# Design review: a minibinder against a Halomonas DUF3617 protein

The target is a DUF3617 family protein from an unclassified Halomonas. Its binding site is a face of β-strands bordered by loops and a helical segment.

Target sequence: MSRLNSLALLALLMPCTLWAQDDFQSGLWRVDMTTFNLPRAEDDAPVSSATDTLCLTPEQAQSPQGVVQALWGQVSCNDVEIGYRDGGAKVSVACGEGDSAMRSVDTLTFDSPTAFISELKTDSHGYTAQTLSEYRWLASDC

Starting binder, a helical design of 63 residues: MAEELLEELEKIFDEAGGNPEEEEEAFKRADKLVDEAYKKSRISRFFRILLKQFIFIRRRRRR

Folding the sequences together gives this model.
């Protein structure tokens, strides 16, 4: 009787700890970026490739909104729209005027707490560029 | 702030003549300007990428 009561009490405590999880791992992330002109050239050659790092704070790692803030910061362009859906986010902006006018759409896919991808497309005056960015967690410390 | 940097980029491209040497120098200056702004935390990670894409687009338009 008392042994079953003790086990039931421990079981009631476990759910509280399982509900307080962050969506993403904080710390140091590697970023691999590849940019293409669209439509792609017949040889599919990128116009550039780069590697970078990102430091996600624990606060930023709690949610998709925190990740979007870490990537985009404060956007001072026009027509900013941010949409969140299961496993992803989409950010749309319109920046500049005249010859510098552009519209960009970032499509984020959240694969796991340690991996996500971004597809950023920018259109200006009928020309389009695409950057595919792959984010992978490396370490808990920046 | 982001709109001001776009205006600076536009000025760089407008100051370039039509010859290939001046245009290549303009693209290098624009690229450096974006990287410096990012290093100084004047623009976000993704706005840096967006501006780099804009530079690539302007390169295509001038060919």
């Amino acid at each position: 009787m008392s042994r079953l009561n003790s086990l039931a009490l421990l079981a009631l405590l476990m759910p509280c700890t399982l509900w307080a999880q962050d969506d993403f791992q904080s710390g140091l992330w590697r970023v691999d970026m590849t940019t293409f002109n669209l439509p792609r050239a017949e040889d599919d050659a990128p116009v550039s490739s780069a590697t970078d790092t990102l430091c996600l704070t624990p606060e930023q790692a709690q949610s998709p909104q925190g990740v979007v803030q870490a990537l985009w910061g404060q956007v001072s362009c026009n027509d900013v729209e941010i949409g969140y859906r299961d496993g992803g986010a989409k950010v749309s902006v319109a920046c500049g005027e005249g010859d510098s006018a552009m519209r960009s759409v970032d499509t984020l896919t959240f694969d796991s707490p340690t991996a996500f991808i971004s597809e950023l497309k920018t259109d200006s005056h009928g020309y389009t560029a695409q950057t595919l960015s792959e984010y992978r967690w490396l370490a808990s410390d920046c | 702030m982001a709109e001001e940097l776009l205006e600076e980029l536009e000025k760089i491209f407008d100051e370039a003549g039509g010859n290939p040497e001046e245009e290549e120098e303009a693209f290098k200056r624009a690229d450096k300007l974006v990287d410096e702004a990012y290093k100084k935390s004047r623009i976000s990670r993704f706005f840096r990428i967006l501006l780099k894409q804009f530079i690539f687009i302007r390169r295509r338009r001038r060919r």

The site mixes hydrophobic residues (M33, L71, W72, M102, L120) with polar ones (D52, D99, D106, S118, T122, T131). The binder meets it mainly through helix 3, with support from helix 1.

All structures and binding effects described here are computed predictions, not measurements. Each candidate is made from the current lead, the best design so far, and its replacements carry forward only if it improves on that lead.

## E7K/F56L

According to the prediction, E7K/F56L binds better than the starting design and becomes the current lead. In helix 3, F56 lies against target T35, V47 and S48; the smaller leucine keeps V47 and reaches N37. Position 7 in helix 1 has no stable contact either way, though its charge reversal may suit this acidic target. Neither replacement can be credited alone.

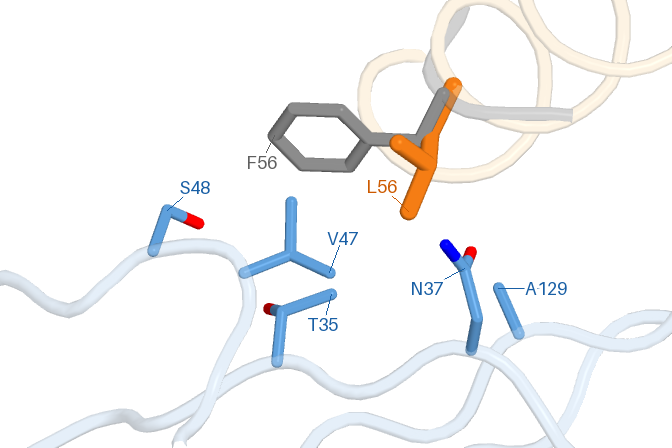
F56L, with the old side chain gray, the new one orange, and target residues including T35, N37 and V47 blue. Only one of the repeated predictions is pictured each time, with dashes for its possible hydrogen bonds; the text counts only contacts that most of the models share.

## F47L/R61Q

For predicted binding, F47L/R61Q is inconsequential. In helix 3, leucine gives up F47's contacts with target W72, V75 and C77. Glutamine trades R61's salt bridge and hydrogen bond with target D99 for a hydrogen bond to H125. Neither original side chain appears essential.

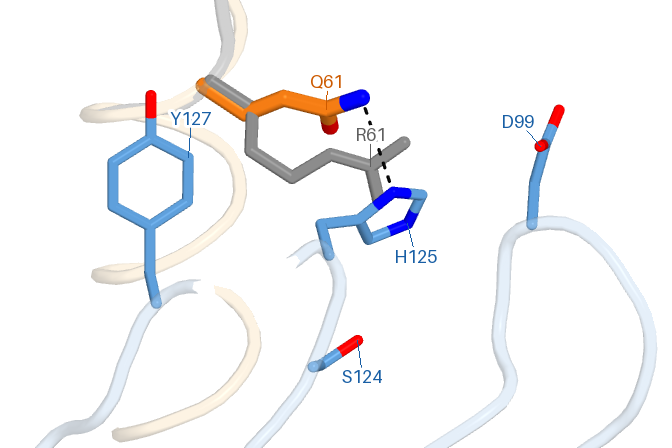
R61Q beside target D99, H125 and Y127.

## E3G/L50N

Per the model, E3G/L50N impairs recognition of the target. Glycine loses E3's hydrogen bond to the target G96 backbone and may loosen helix 1. In helix 3, N50 still touches target W72 and M102 but leaves S104. Burying an amide among hydrophobic neighbours could be costly, but either replacement may be responsible.

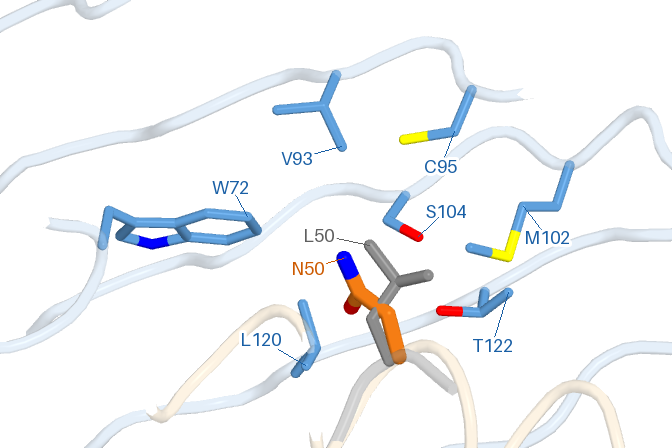
L50N among target W72, M102 and S104.

## Y38F/F54Y

The Y38F/F54Y candidate is expected to bind about as tightly as the current lead. Removing the hydroxyl from Y38 in helix 2 costs a hydrogen bond to target D52. Adding one at position 54 creates a bond to the target D99 backbone, while the ring stays against S100 and M102. These effects may be small or may cancel.

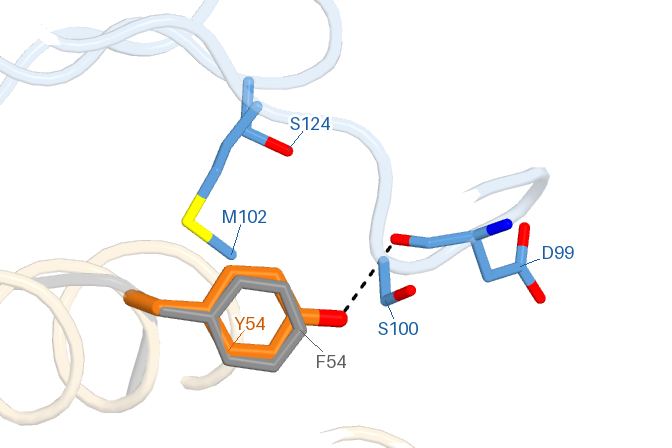
F54Y near target D99, S100 and M102.

## F46V/R61T

F46V/R61T is predicted to bind no differently from the current lead. Early in helix 3, valine keeps the backbone hydrogen bond to target L71 and packing with L71 and W72, while exchanging D106 and S118 for L120. T61 loses the bonds to target D99. A ring seems unnecessary at position 46.

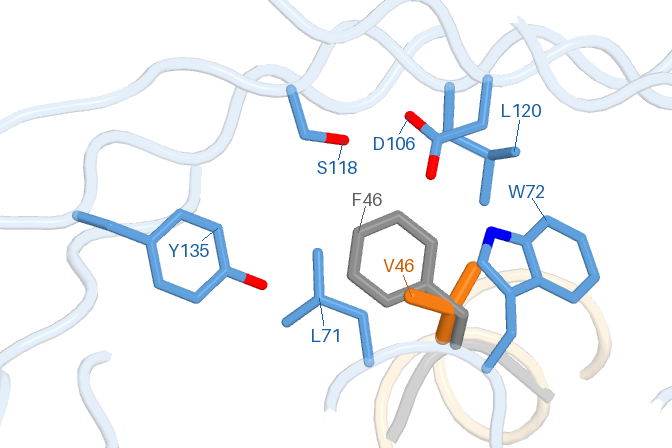
F46V with target L71, W72, D106 and L120.

## R45I/F46Q

For modelled binding, R45I/F46Q is beneficial, and both replacements join E7K/F56L in the current lead. Isoleucine rests on target L71, giving up R45's salt bridge with D52 and contacts with T53, L54 and Y135. Q46 retains target L71 and W72 and hydrogen-bonds to D106 and S118, which phenylalanine only touches. Satisfying those polar groups plausibly helps, although I45 may also contribute.

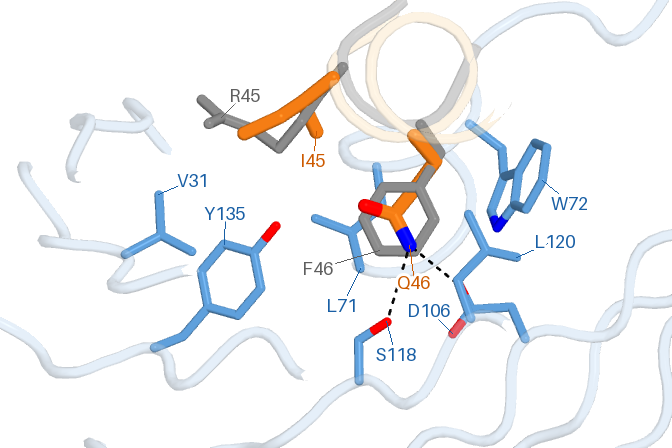
R45I/F46Q against target L71, W72, D106 and S118.

## D31Q/Q53E

The model suggests that D31Q/Q53E leaves recognition intact. Position 31 in helix 2 has no lasting target contact with either residue. Midway along helix 3, E53 keeps the hydrogen bonds to target T122 and T131 and bonds to their backbones instead of L120's. These threonines seem to accept an acid or an amide.

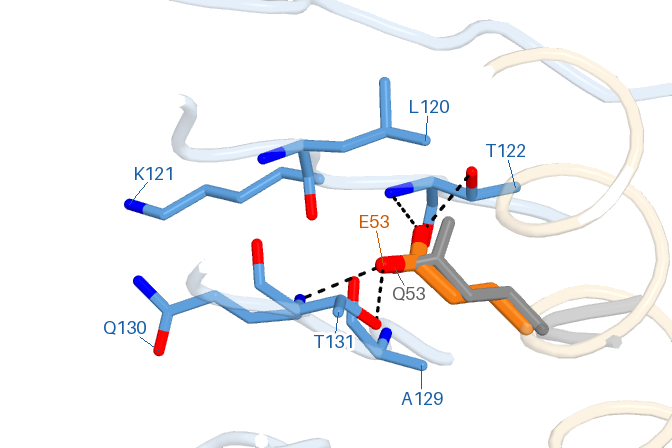
Q53E over target L120, T122 and T131.

## L6M/Y38K

The L6M/Y38K candidate is computed to bind less tightly than the current lead. In helix 1, L6 contacts target C95 and M102, whereas methionine keeps only M102. K38 turns the hydrogen bond with target D52 into a salt bridge, and binder S44 shifts its hydrogen bonding from target W72 to Q74. Poorer packing or that shift could explain the loss.

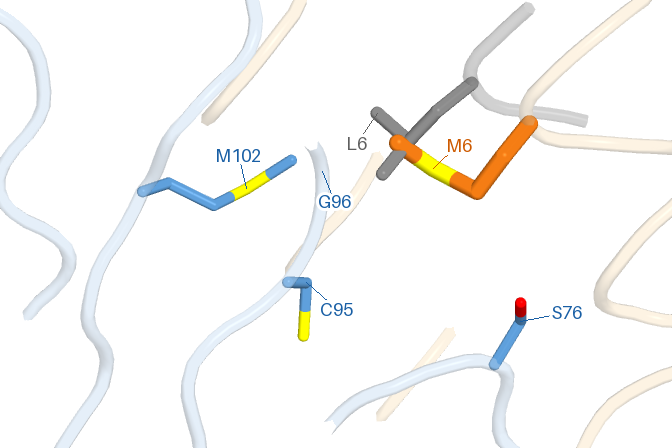
L6M beside target C95 and M102.

## L50A/Q53E

According to the prediction, L50A/Q53E binds much like the current lead. Alanine only grazes target W72, M102 and S104, where leucine sits snugly, and E53 again bonds to target T122 and T131. The contacts do not clearly explain why the lost packing is tolerated.

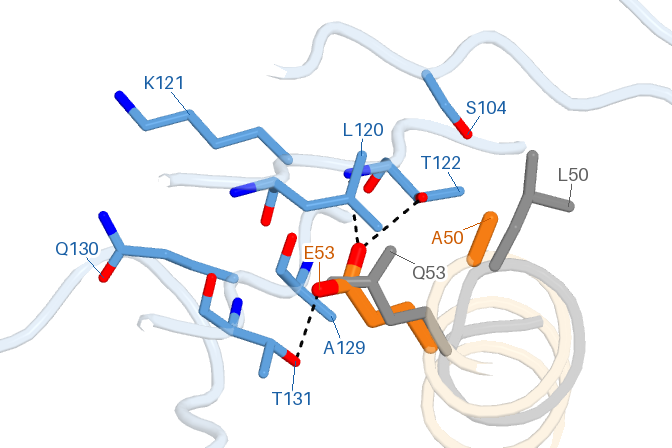
L50A/Q53E with target S104, L120, T122 and T131.

## A2V/Q53E

A2V/Q53E makes little difference to predicted binding. At the start of helix 1, valine touches target C77, and A2's backbone hydrogen bond to target S76 disappears. E53 repeats its threonine network, supporting the view that glutamate can stand in for glutamine.

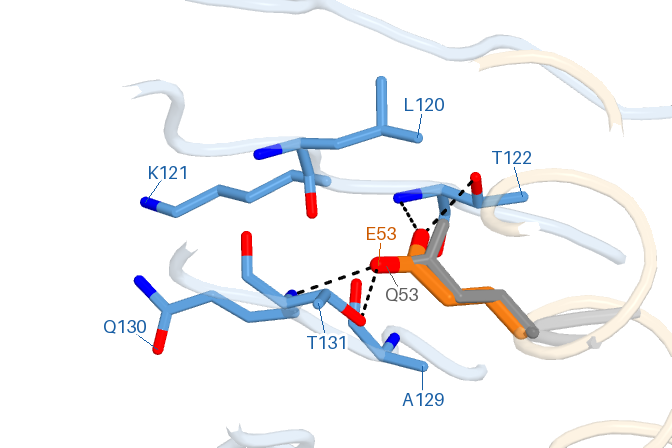
Q53E near target T122, A129, Q130 and T131.

## L50A/R60N

Per the model, L50A/R60N probably preserves recognition. A50 again makes only glancing contact. Near the end of helix 3, asparagine keeps R60's hydrogen bond to target N37 but loses its packing and its bonds to the L38 and T128 backbones. Bulk appears dispensable at both positions.

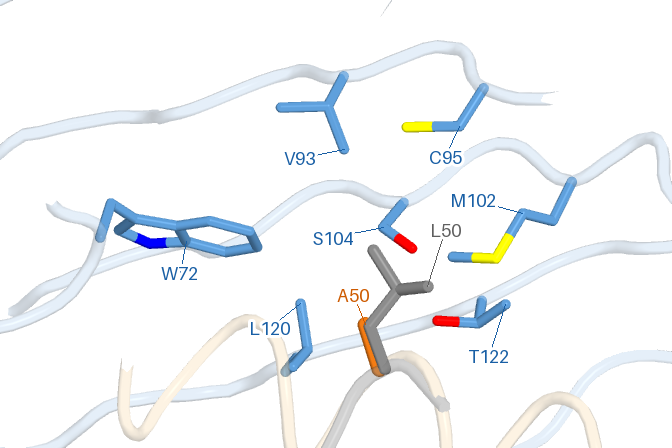
L50A facing target W72, M102, S104 and L120.

## Q46F/F54V

The Q46F/F54V candidate is expected to bind less tightly than the current lead. Restoring F46 removes the hydrogen bonds to target D106 and S118, while V54 keeps target M102 but loses S100. This fits a preference for glutamine at position 46, though losing the ring at 54 could also account for it.

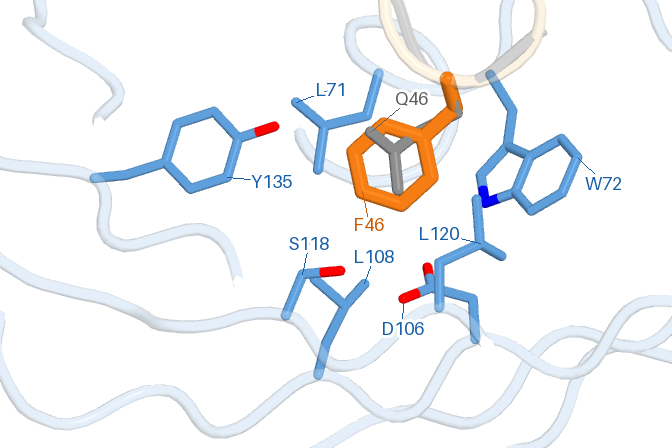
Q46F among target W72, D106, S118 and Y135.

## E3D/R61V

E3D/R61V is predicted to match the current lead in binding. Either acid at position 3 merely brushes target S76. Valine retains R61's packing with target H125 and Y127 without bonding to D99, again suggesting that this salt bridge adds little.

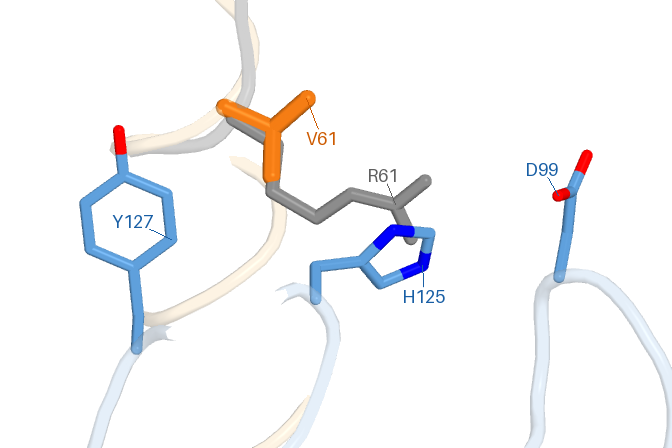
R61V beside target D99, H125 and Y127.

## L6I/F47H

For computed binding, L6I/F47H is neutral. Unlike methionine, I6 holds both target C95 and M102, and it adds G96. H47 leaves target C77 to lie against W72 and hydrogen-bond to its backbone, apparently an even exchange.

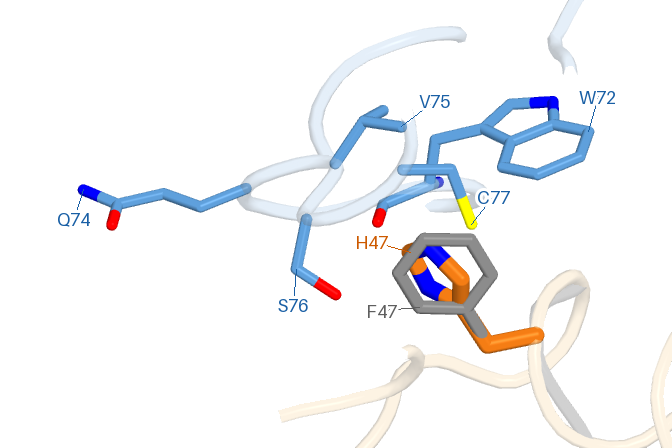
F47H near target W72 and C77.

## I45P/I49V

The model indicates that I45P/I49V leaves recognition intact. Proline keeps the contact with target L71 and is probably tolerated because it sits at the start of helix 3. The shorter V49 loses target M33 but still meets L120 and T131.

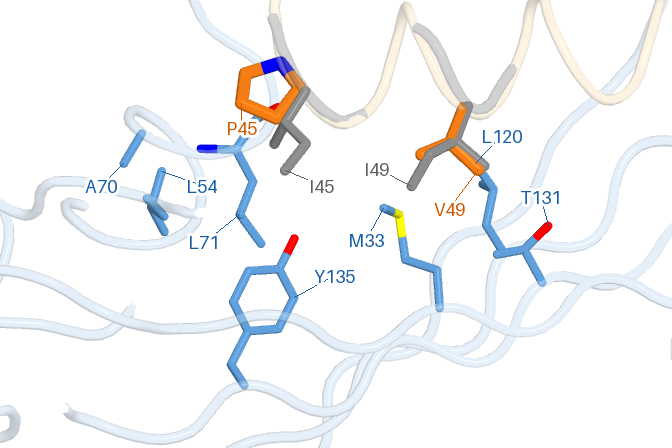
I45P/I49V with target M33, L71, L120 and T131.

## R58N/R60N

The R58N/R60N candidate has about the same predicted affinity as the current lead. Position 58 in helix 3 makes no persistent contact before or after. N60 still bonds to target N37 and touches Y127, so R60's bonds to the target backbone again look optional.

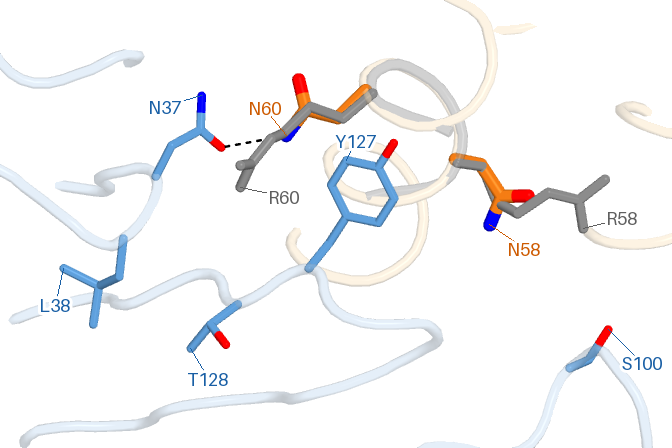
R58N/R60N with target N37, L38, Y127 and T128.

## F47W/R61K

According to the prediction, F47W/R61K binds no differently from the current lead. Tryptophan extends packing from target C77 to W72, V75 and C95, and hydrogen-bonds to the W72 and Q74 backbones. K61, though still positive, loses target D99. The broader contact at 47 brings no net gain, perhaps because of losses elsewhere.

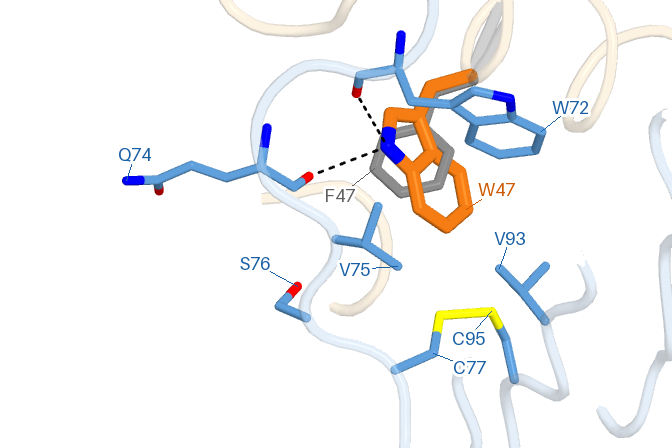
F47W against target W72, Q74, V75, C77 and C95.

## E7K/R45I/F46Q/F56L and the target's preferences

The best design overall carries E7K/R45I/F46Q/F56L. It is predicted to bind better than the starting design, and its interface is modelled with confidence.

Final sequence: MAEELLKELEKIFDEAGGNPEEEEEAFKRADKLVDEAYKKSRISIQFRILLKQFILIRRRRRR

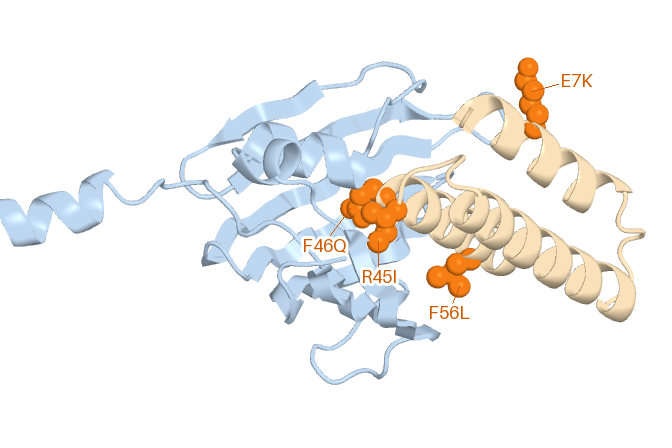
The final complex, with the target pale blue, the binder pale orange, and side chains that differ from the start as orange spheres.

The predictions favor an interface carried by helix 3, with polar side chains meeting the polar groups on the target's strands. Because replacements come in pairs, preferences at single positions remain inferences.

Binder position 46 favors glutamine, bonding to target D106 and S118, alongside a nonpolar residue at 45 against target L71. Position 53 takes glutamine or glutamate for target T122 and T131. Hydrophobic packing surrounds these bonds: isoleucine or valine at 49 on target L120, an aromatic ring at 54 on S100 and M102, leucine at 56 on V47, and leucine or isoleucine at 6 on C95 and M102. Binder I57 also packs broadly but is untested, and K7 comes with L56 despite having no direct contact.

Binder positions 47, 60 and 61 tolerate varied side chains, and 50 accepts leucine or alanine. The combinations to avoid are E3G/L50N, L6M/Y38K and Q46F/F54V. They suggest keeping polar groups out of the hydrophobic patch at position 50, preserving the packing at 6 and 54, and leaving target D106 and S118 with a hydrogen-bonding partner.